Student: The target is an HPt domain-containing protein from Bacteroidota: MIDRETFSMTYDNFDKEVVVEIIDIFIAEYADRMAAIKKAIDERNFDGLNKCSHSLKGVVANFYDDTTHHLARQLEMKGKEEVIDGAEEIFLDLKAAAGSLLEELKDLRVQYV
The starting binder is a nanobody: QVQLVESGGGLVQPGGSLRLSCAASGFTLDVVPMSWVRQAPGEGFEWVSSIFAGGLTFDGDSAKGRFTTSRDDAKNTLYLQMSNLQPEDTGVYYCATGGPKKPGSGGGSWGQGTQVTVSS

This is the structural model for those sequences.
């Protein structure tokens, strides 16, 4: 869930076109990012899991969604530590949280067009 | 205490290049948006560029295609690589937390600036 107050305070200082572009990049990349993380887990590709989760964690920091950020960090650590145990459960939670983030961003986007 | 210190300015000829640095202390650069702004003599501030978490950058009109903004997280330092400099790029360059409308608004700072002079 996005911290709407922090989001607004941050992005009121930028042109609306910048905000729309940051949102659109995430929307466009979302499906590929989720698929890459799932594939890395299924294949026990720990380096891939670490790098894909790290990248998602970085991008999500722009949106002030602590739940999604923490879940991405947990998978990043699973990849770094080469521990697959529990990764699928965390991924299911991440998929739910990031899906909600995606829908919140689509709603927020309307306010900046 | 948050501090931002710009450096790397100087005198260059038209067409030249400079790399500006912004050393940050008291916070980590990768958790807030950062901006470069500049001010020519007798003018207001002009947005040059911004960088966001994850490394995404946006350029103002004057910087597009000529300037590159980057970040070195290990050194906690923001960079502005400027190329093909022209006399109209002359001014004081500042780094700041936050966006161009309220530089420093991210709970942070505004540096002292570094002078860039482009002249024959």
């Amino acid at each position: 869930m996005i911290d709407r107050e922090t989001f607004s305070m941050t992005y009121d200082n930028f042109d609306k076109e910048v905000v729309v572009e940051i949102i659109d990049i995430f929307i466009a990349e979302y499906a590929d990012r989720m698929a890459a993380i799932k594939k890395a887990i299924d294949e026990r590709n720990f380096d891939g899991l670490n790098k894909c989760s790290h990248s998602l964690k970085g991008v999500v920091a722009n949106f002030y969604d602590d739940t999604t950020h923490h879940l991405a960090r947990q998978l990043e650590m699973k990849g770094k530590e080469e521990v697959i145990d529990g990764a699928e459960e965390i991924f299911l939670d991440l998929k739910a949280a990031a899906g909600s983030l995606l829908e919140e961003l689509k709603d927020l986007r309307v306010q900046y067009v | 205490q948050v501090q931002l210190v710009e450096s790397g300015g100087g005198l260059v000829q038209p067409g030249g290049s400079l790399r500006l640095s912004c050393a940050a202390s008291g916070f980590t650069l990768d958790v807030v948006p950062m901006s470069w702004v500049r001010q020519a003599p007798g003018e207001g501030f002009e947005w040059v560029s911004s960088i966001f978490a994850g490394g995404l950058t946006f350029d103002g009109d004057s910087a597009k295609g000529r300037f590159t903004t980057s970040r070195d997280d290990a050194k906690n330092t923001l960079y502005l690589q400027m190329s093909n400099l022209q006399p109209e790029d002359t001014g004081v360059y500042y780094c700041a937390t936050g966006g161009p409308k309220k530089p420093g608004s991210g709970g942070g700072s505004w540096g002292q600036g570094t002078q860039v002079t482009v002249s024959s």
How does it sit?

Tutor: All structures and binding effects here are computed, not measured. Numbering runs sequentially along each chain, without an antibody scheme.

In the binder's CDR2, Phe52 lies against target Tyr11, Phe14, Val18 and Ile22. Binder Phe58 covers target Val18, Glu21 and Ile22, while binder Leu56 meets Ile25 on the same target helix. Binder Ala53 touches target Ala61 and hydrogen-bonds through its backbone to target Asn62. From CDR1, Pro33 rests on target Thr10 and Phe14. CDR3 holds a target loop, with binder Pro100 against its Phe14 and binder Lys101 and Ser105 hydrogen-bonded to its Asn13.

Student: What do A53L, K102R, P103R and G108T do to the binder?

Tutor: They are predicted to improve binding, making this mutant the incumbent, the design we build on. Binder Leu53 keeps the backbone bond and now packs against target Asn62 as well as Ala61. The CDR3 substitutions at most graze the target, so leucine's reach is a plausible, though unisolated, cause.

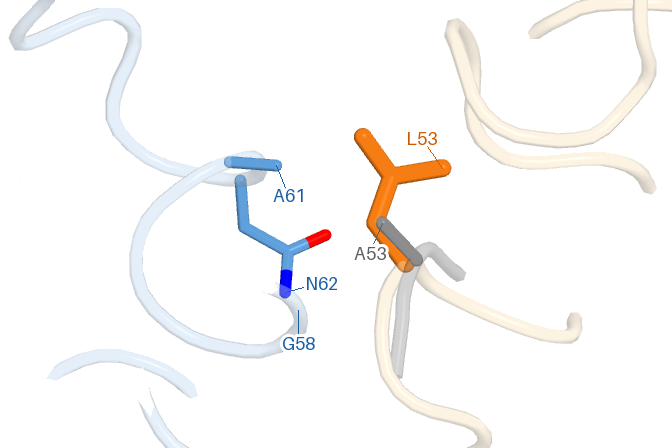
A53L beside target Gly58, Ala61 and Asn62, with the old side chain gray, the new one orange and target residues blue. Throughout, dashed lines are the polar contacts of just the one model drawn; the text follows the consensus of the predictions, so the two can differ.

Student: What about S50N, F58N, G98K and T108D?

Tutor: That is a much poorer predicted binder. Binder Asn58 hydrogen-bonds to target Glu21 but leaves Ile22. Binder Asn50 and Lys98 gain packing on target Phe14, yet these polar groups may be poor compensation for lost hydrophobic cover.

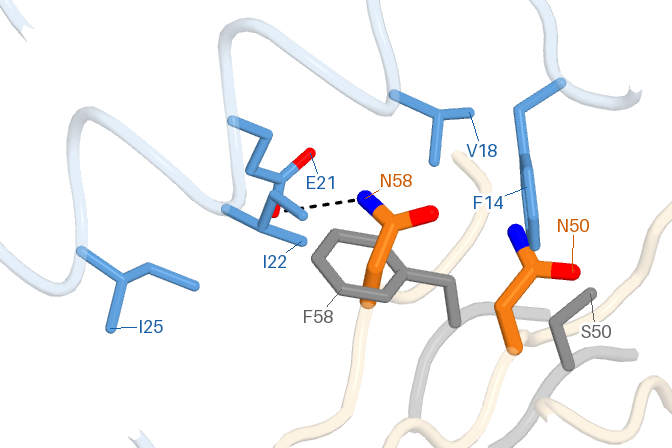
F58N and S50N near target Phe14, Val18, Glu21 and Ile22.

Student: And S50D, L53F and F58W?

Tutor: They are predicted to impair binding greatly. Binder Phe53 keeps leucine's contacts, but Trp58 loses target Ile22. Binder Asp50 presses against target Phe14, where shielding a charge from water could be costly.

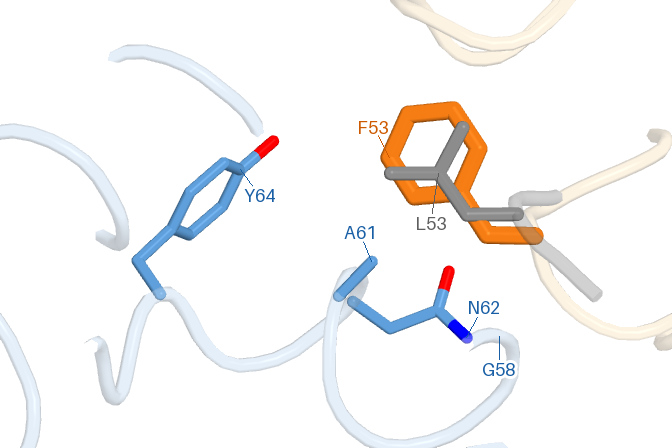
L53F beside target Ala61, Asn62 and Tyr64.

Student: How do G54S, P100E, G104L and S105L fare?

Tutor: The mutant is a far poorer predicted binder, with no reliable placement on the target. Glutamate may be ill suited to replace binder Pro100 against target Phe14, but there are no trustworthy new contacts to check.

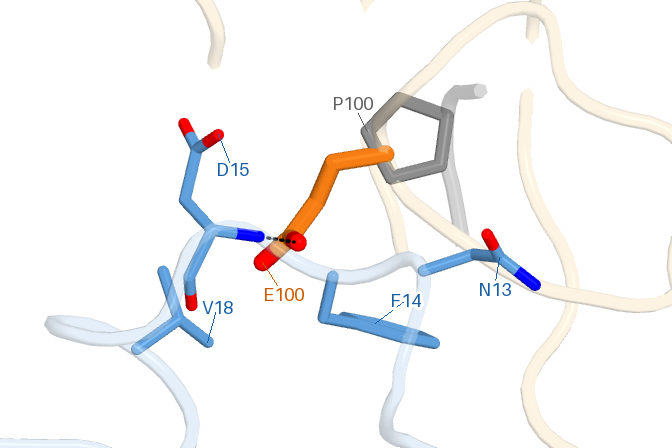
P100E near target Asn13, Phe14 and Asp15.

Student: Suppose the substitutions are S35G, F52L, G54N and R103S.

Tutor: They are predicted to impair binding sharply. Binder Leu52 reaches target Asn62 but gives up Tyr11 and Val18, and binder Leu56 loses target Ile25. New hydrogen bonds from binder Asn54 to target Asn62 apparently cannot offset the lost packing.

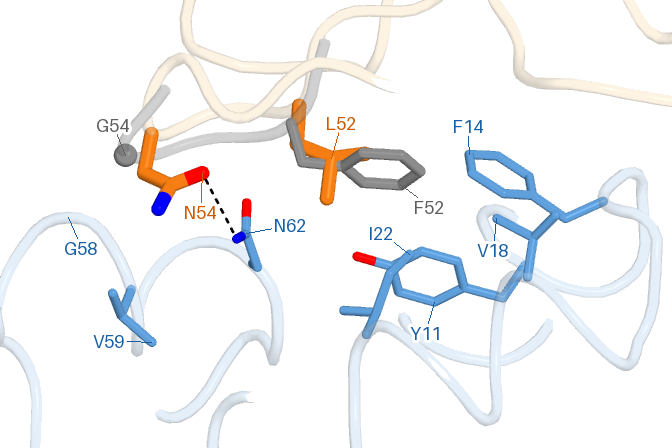
F52L and G54N among target Tyr11, Phe14, Ile22 and Asn62.

Student: What of F52L, L53H, K101E and G104L?

Tutor: This is a much poorer predicted binder, and its pose is uncertain. It lacks the binder's Phe52 ring and reverses the charge of Lys101, which lies against target Asn13 in the incumbent. Either could matter.

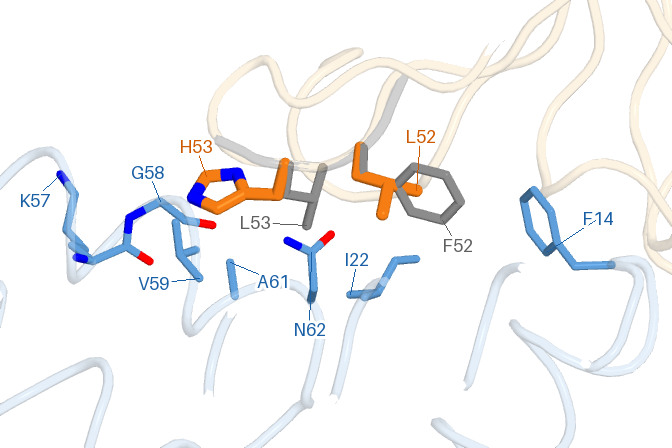
L53H and F52L, laid onto the earlier design's pose, near target Phe14, Ile22 and Asn62.

Student: And L29I, F58L and S105A?

Tutor: They are predicted to improve binding and join the incumbent. Binder Leu58 keeps target Glu21 and Ile22, while the binder's framework Trp47 takes over target Val18. Binder Leu56 gains target Ile22, and binder Lys101 gains target Phe14. A smaller hydrophobic residue may let its neighbours settle closer, although Ile29 and Ala105 enter the binder with it.

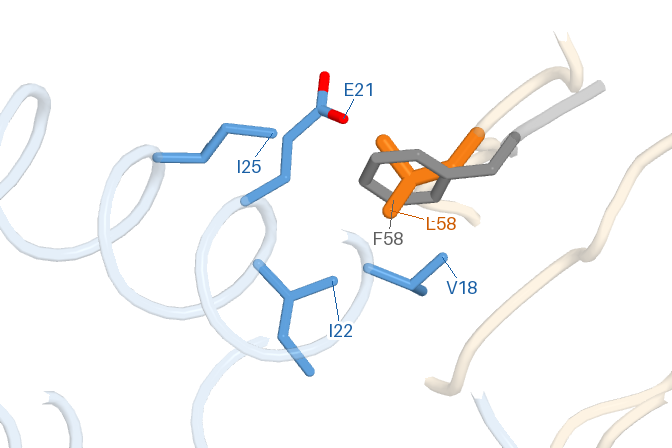
F58L beside target Val18, Glu21, Ile22 and Ile25.

Student: What happens with V31S, T57V and G106K?

Tutor: The mutant is a better predicted binder and becomes the incumbent. None of these positions steadily touches the target before or after. Binder Ala105 now rests on target Asn13, but the contacts do not really explain the gain.

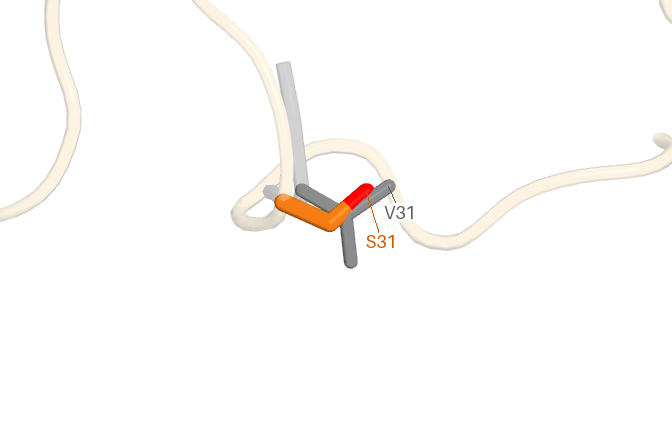
V31S, with no target residue close enough to draw.

Student: How about L53D, G98P and P100I?

Tutor: They are predicted to impair binding severely, leaving no dependable pose. Aspartate brings charge where binder Leu53 meets target Ala61 and Asn62, and relocating a proline could reshape CDR3. Both explanations are conjecture.

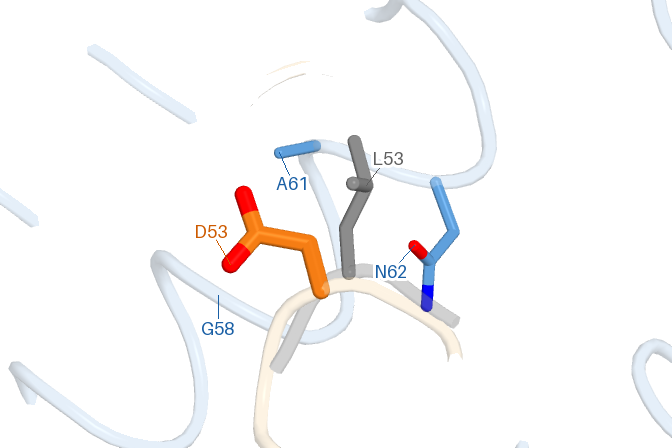
L53D near target Gly58, Ala61 and Asn62.

Student: And S35F, L56Y and G98S?

Tutor: That is a far poorer predicted binder. Binder Tyr56 keeps leucine's partners, reaches target Val59 and hydrogen-bonds to target Glu29. However, binder Pro33 loses target Thr10, binder Pro100 loses target Phe14, and the incumbent's backbone bond from Gly99 to target Asn13 disappears. Gains along the helices seem to be outweighed by losses around the loop.

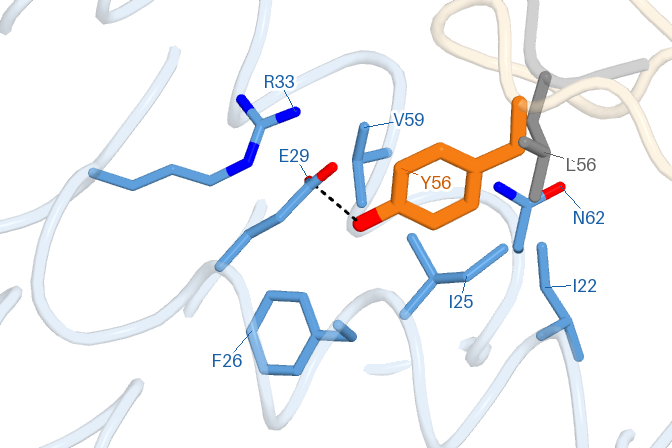
L56Y among target Ile22, Ile25, Glu29 and Val59.

Student: What do P33L, S35V and G99S give?

Tutor: A much poorer predicted binder. Binder Leu33 retains target Phe14 but not Thr10. Binder Ser99 lies against target Asn13, yet the backbone bonds to that residue from binder positions 99, 101 and 102 all vanish. Glycine may allow a loop shape that serine disfavors.

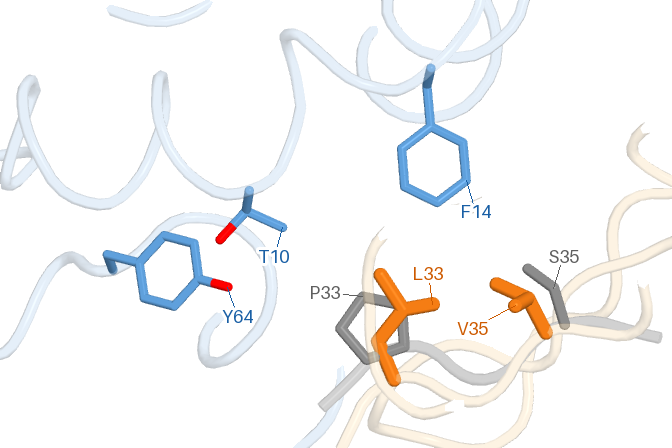
P33L and S35V near target Thr10, Phe14 and Tyr64.

Student: Consider P33T, L58F and T108I.

Tutor: Together they are predicted to impair binding greatly. Binder Phe58 recovers target Val18, but binder Thr33 leaves target Thr10 and only brushes Phe14. CDR3 again loses its backbone bonds to target Asn13, suggesting that binder Pro33 helps seat this side of the interface.

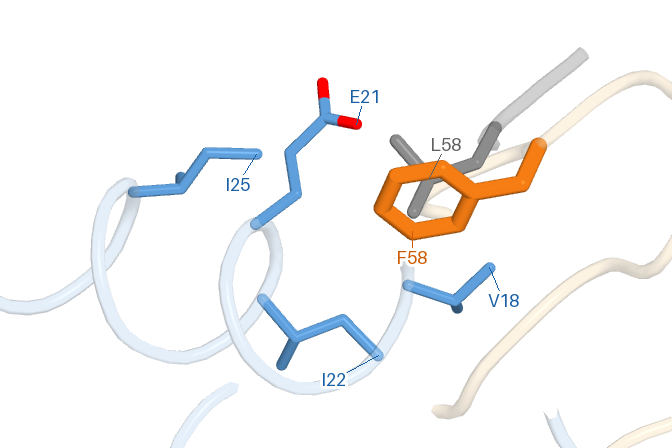
L58F beside target Val18, Glu21 and Ile22.

Student: What about S50D, L53F, L56S and G98Y?

Tutor: This mutant is a far poorer predicted binder. Binder Ser56 gives up target Ile22 and Ile25, probably being too short and polar to cover them. Binder Phe53, despite its size, loses target Ala61.

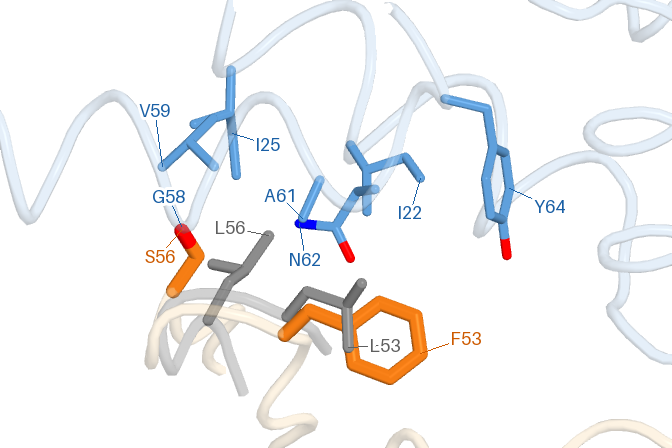
L53F and L56S near target Ile22, Ile25, Ala61 and Asn62.

Student: And L53F, G54S and G99L?

Tutor: They are predicted to impair binding heavily, and no convincing complex emerges. In the incumbent, Gly54 skims target Gly58 and Val59, and the binder's Gly99 bonds to target Asn13. Adding side chains could crowd those sites or strain the backbone.

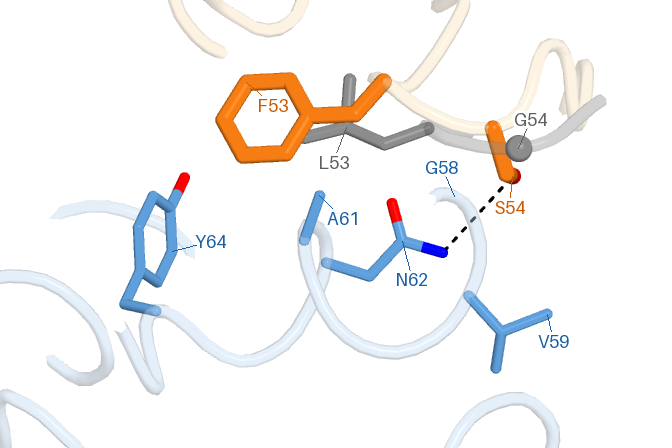
L53F and G54S near target Gly58, Val59, Ala61 and Asn62.

Student: How do L53A, L58F, K101Y and R102S compare?

Tutor: They make a much poorer predicted binder. Binder Ala53 touches target Gly58 instead of Ala61 and Asn62. Binder Tyr101 still lies against target Asn13 and Phe14, but CDR3's backbone bonds to Asn13 are gone, so packing alone appears insufficient there.

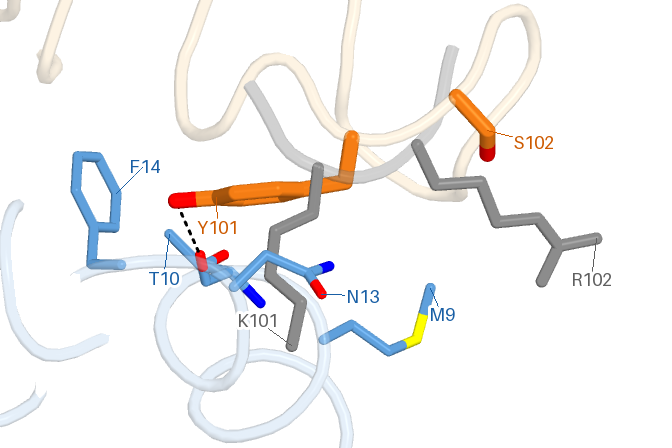
K101Y and R102S near target Thr10, Asn13 and Phe14, with the old binder laid onto the new pose.

Student: What of F52I, L58S and A105N?

Tutor: They are predicted to impair binding severely, and the binder cannot be placed with confidence. Its Phe52 and Leu58 both cover target Ile22 in the incumbent, so shrinking both plausibly undermines the hydrophobic patch.

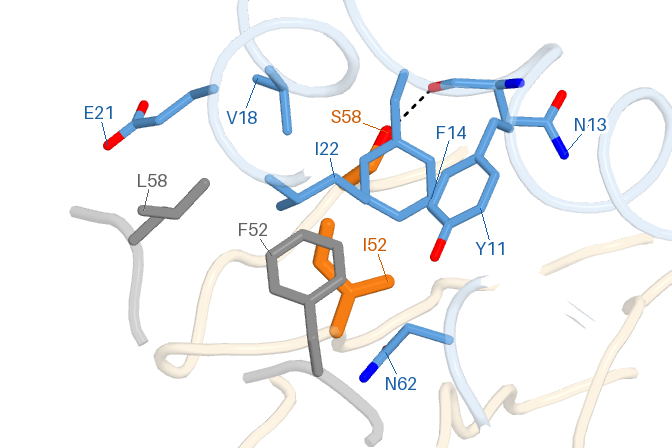
F52I and L58S among target Tyr11, Phe14, Glu21 and Ile22.

Student: And L53Q, L58F and P100R?

Tutor: The result is a far poorer predicted binder. Binder Gln53 adds a hydrogen bond to the backbone of target Ala61, but binder Arg100 abandons target Phe14, and binder Gly99 and Lys101 lose their bonds to target Asn13. Binder Phe58 regains target Val18 as binder Trp47 leaves it. The loosened loop seems the likeliest cost.

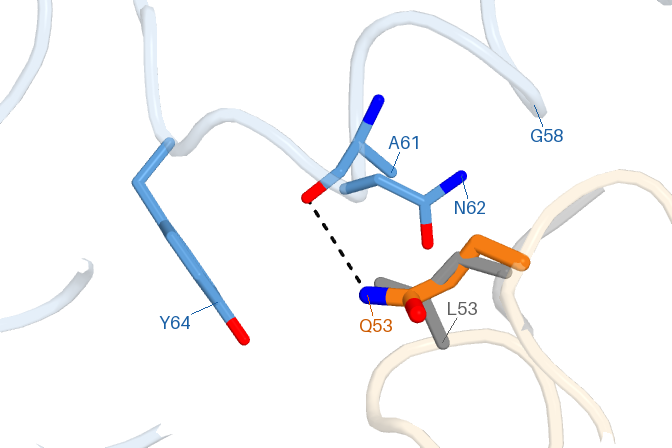
L53Q beside target Gly58, Ala61 and Asn62.

Student: What happens with S50L, F52I, L53H and G99S?

Tutor: They are predicted to impair binding greatly. Binder Ile52 loses target Tyr11 and Phe14. Binder Leu50 and Ser99 now meet that phenylalanine, but binder Pro100 leaves it, and binder positions 99 and 102 stop bonding to target Asn13. How the target's ring is held seems to matter.

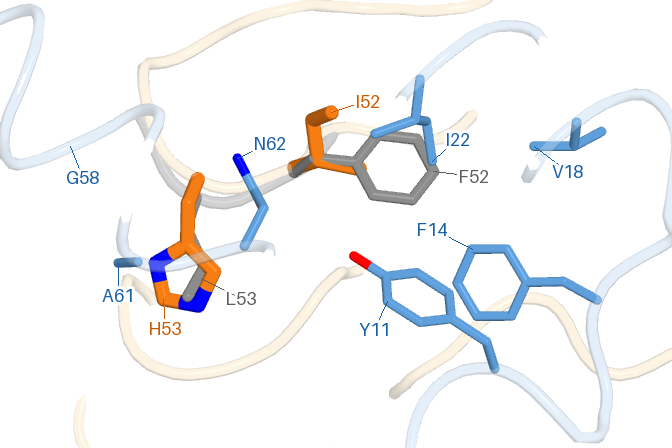
L53H and F52I near target Tyr11, Phe14, Ala61 and Asn62.

Student: How about F52D, P100R and T108P?

Tutor: That mutant is a much poorer predicted binder, without a credible pose. Binder Phe52 and Pro100 both contact target Phe14 in the incumbent, and charged replacements probably suit that nonpolar ring badly.

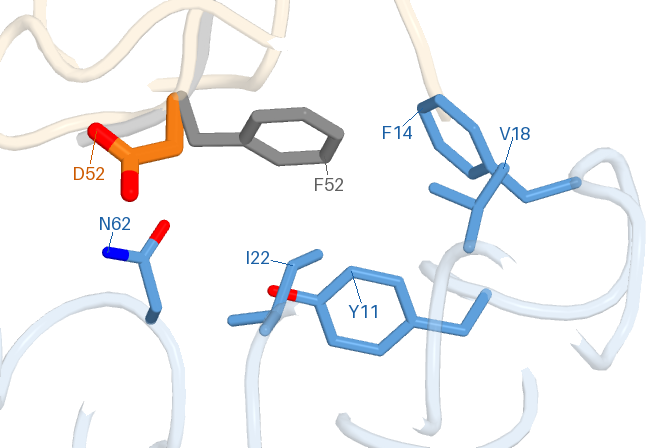
F52D, laid onto the earlier design's pose, near target Tyr11, Phe14 and Ile22.

Student: Which design is best overall?

Tutor: The incumbent carrying L29I, V31S, A53L, T57V, F58L, K102R, P103R, S105A, G106K and G108T. It is a far better predicted binder than the start, with a confidently modelled interface.
Its sequence is: QVQLVESGGGLVQPGGSLRLSCAASGFTIDSVPMSWVRQAPGEGFEWVSSIFLGGLVLDGDSAKGRFTTSRDDAKNTLYLQMSNLQPEDTGVYYCATGGPKRRGAKGTSWGQGTQVTVSS

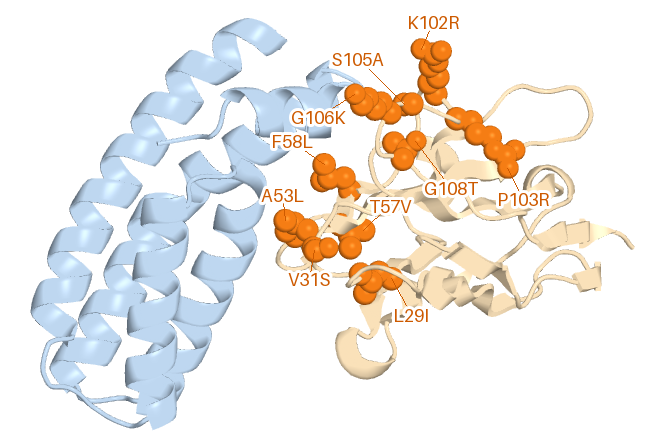
The whole final complex, with the target pale blue, the binder pale orange and side chains that differ from the start as orange spheres.

Student: So what does this target want from a binder?

Tutor: Because the substitutions come in groups, each position's role is an inference. The predictions favor well-fitted hydrophobic side chains in CDR2: aromatic Phe52 against target Tyr11, Phe14 and Ile22, and leucines at binder positions 53, 56 and 58. The first leucine meets target Ala61 and Asn62, bonding to the latter through its backbone. The others cover target Glu21, Ile22 and Ile25, with binder Trp47 nearby on target Val18.

They also favor a precise grip on the target's loop. Binder Pro33 and Pro100 rest on target Phe14, while binder Gly99, Lys101 and Arg102 offer backbone hydrogen bonds to target Asn13, with the binder's small Ala105 alongside.

They disfavor mutants that remove the binder's Phe52 ring, put charged or small polar groups on the hydrophobic patch, or replace those prolines and that glycine. A larger ring or an extra hydrogen bond elsewhere is not expected to make up for losing hold of target Asn13 and Phe14.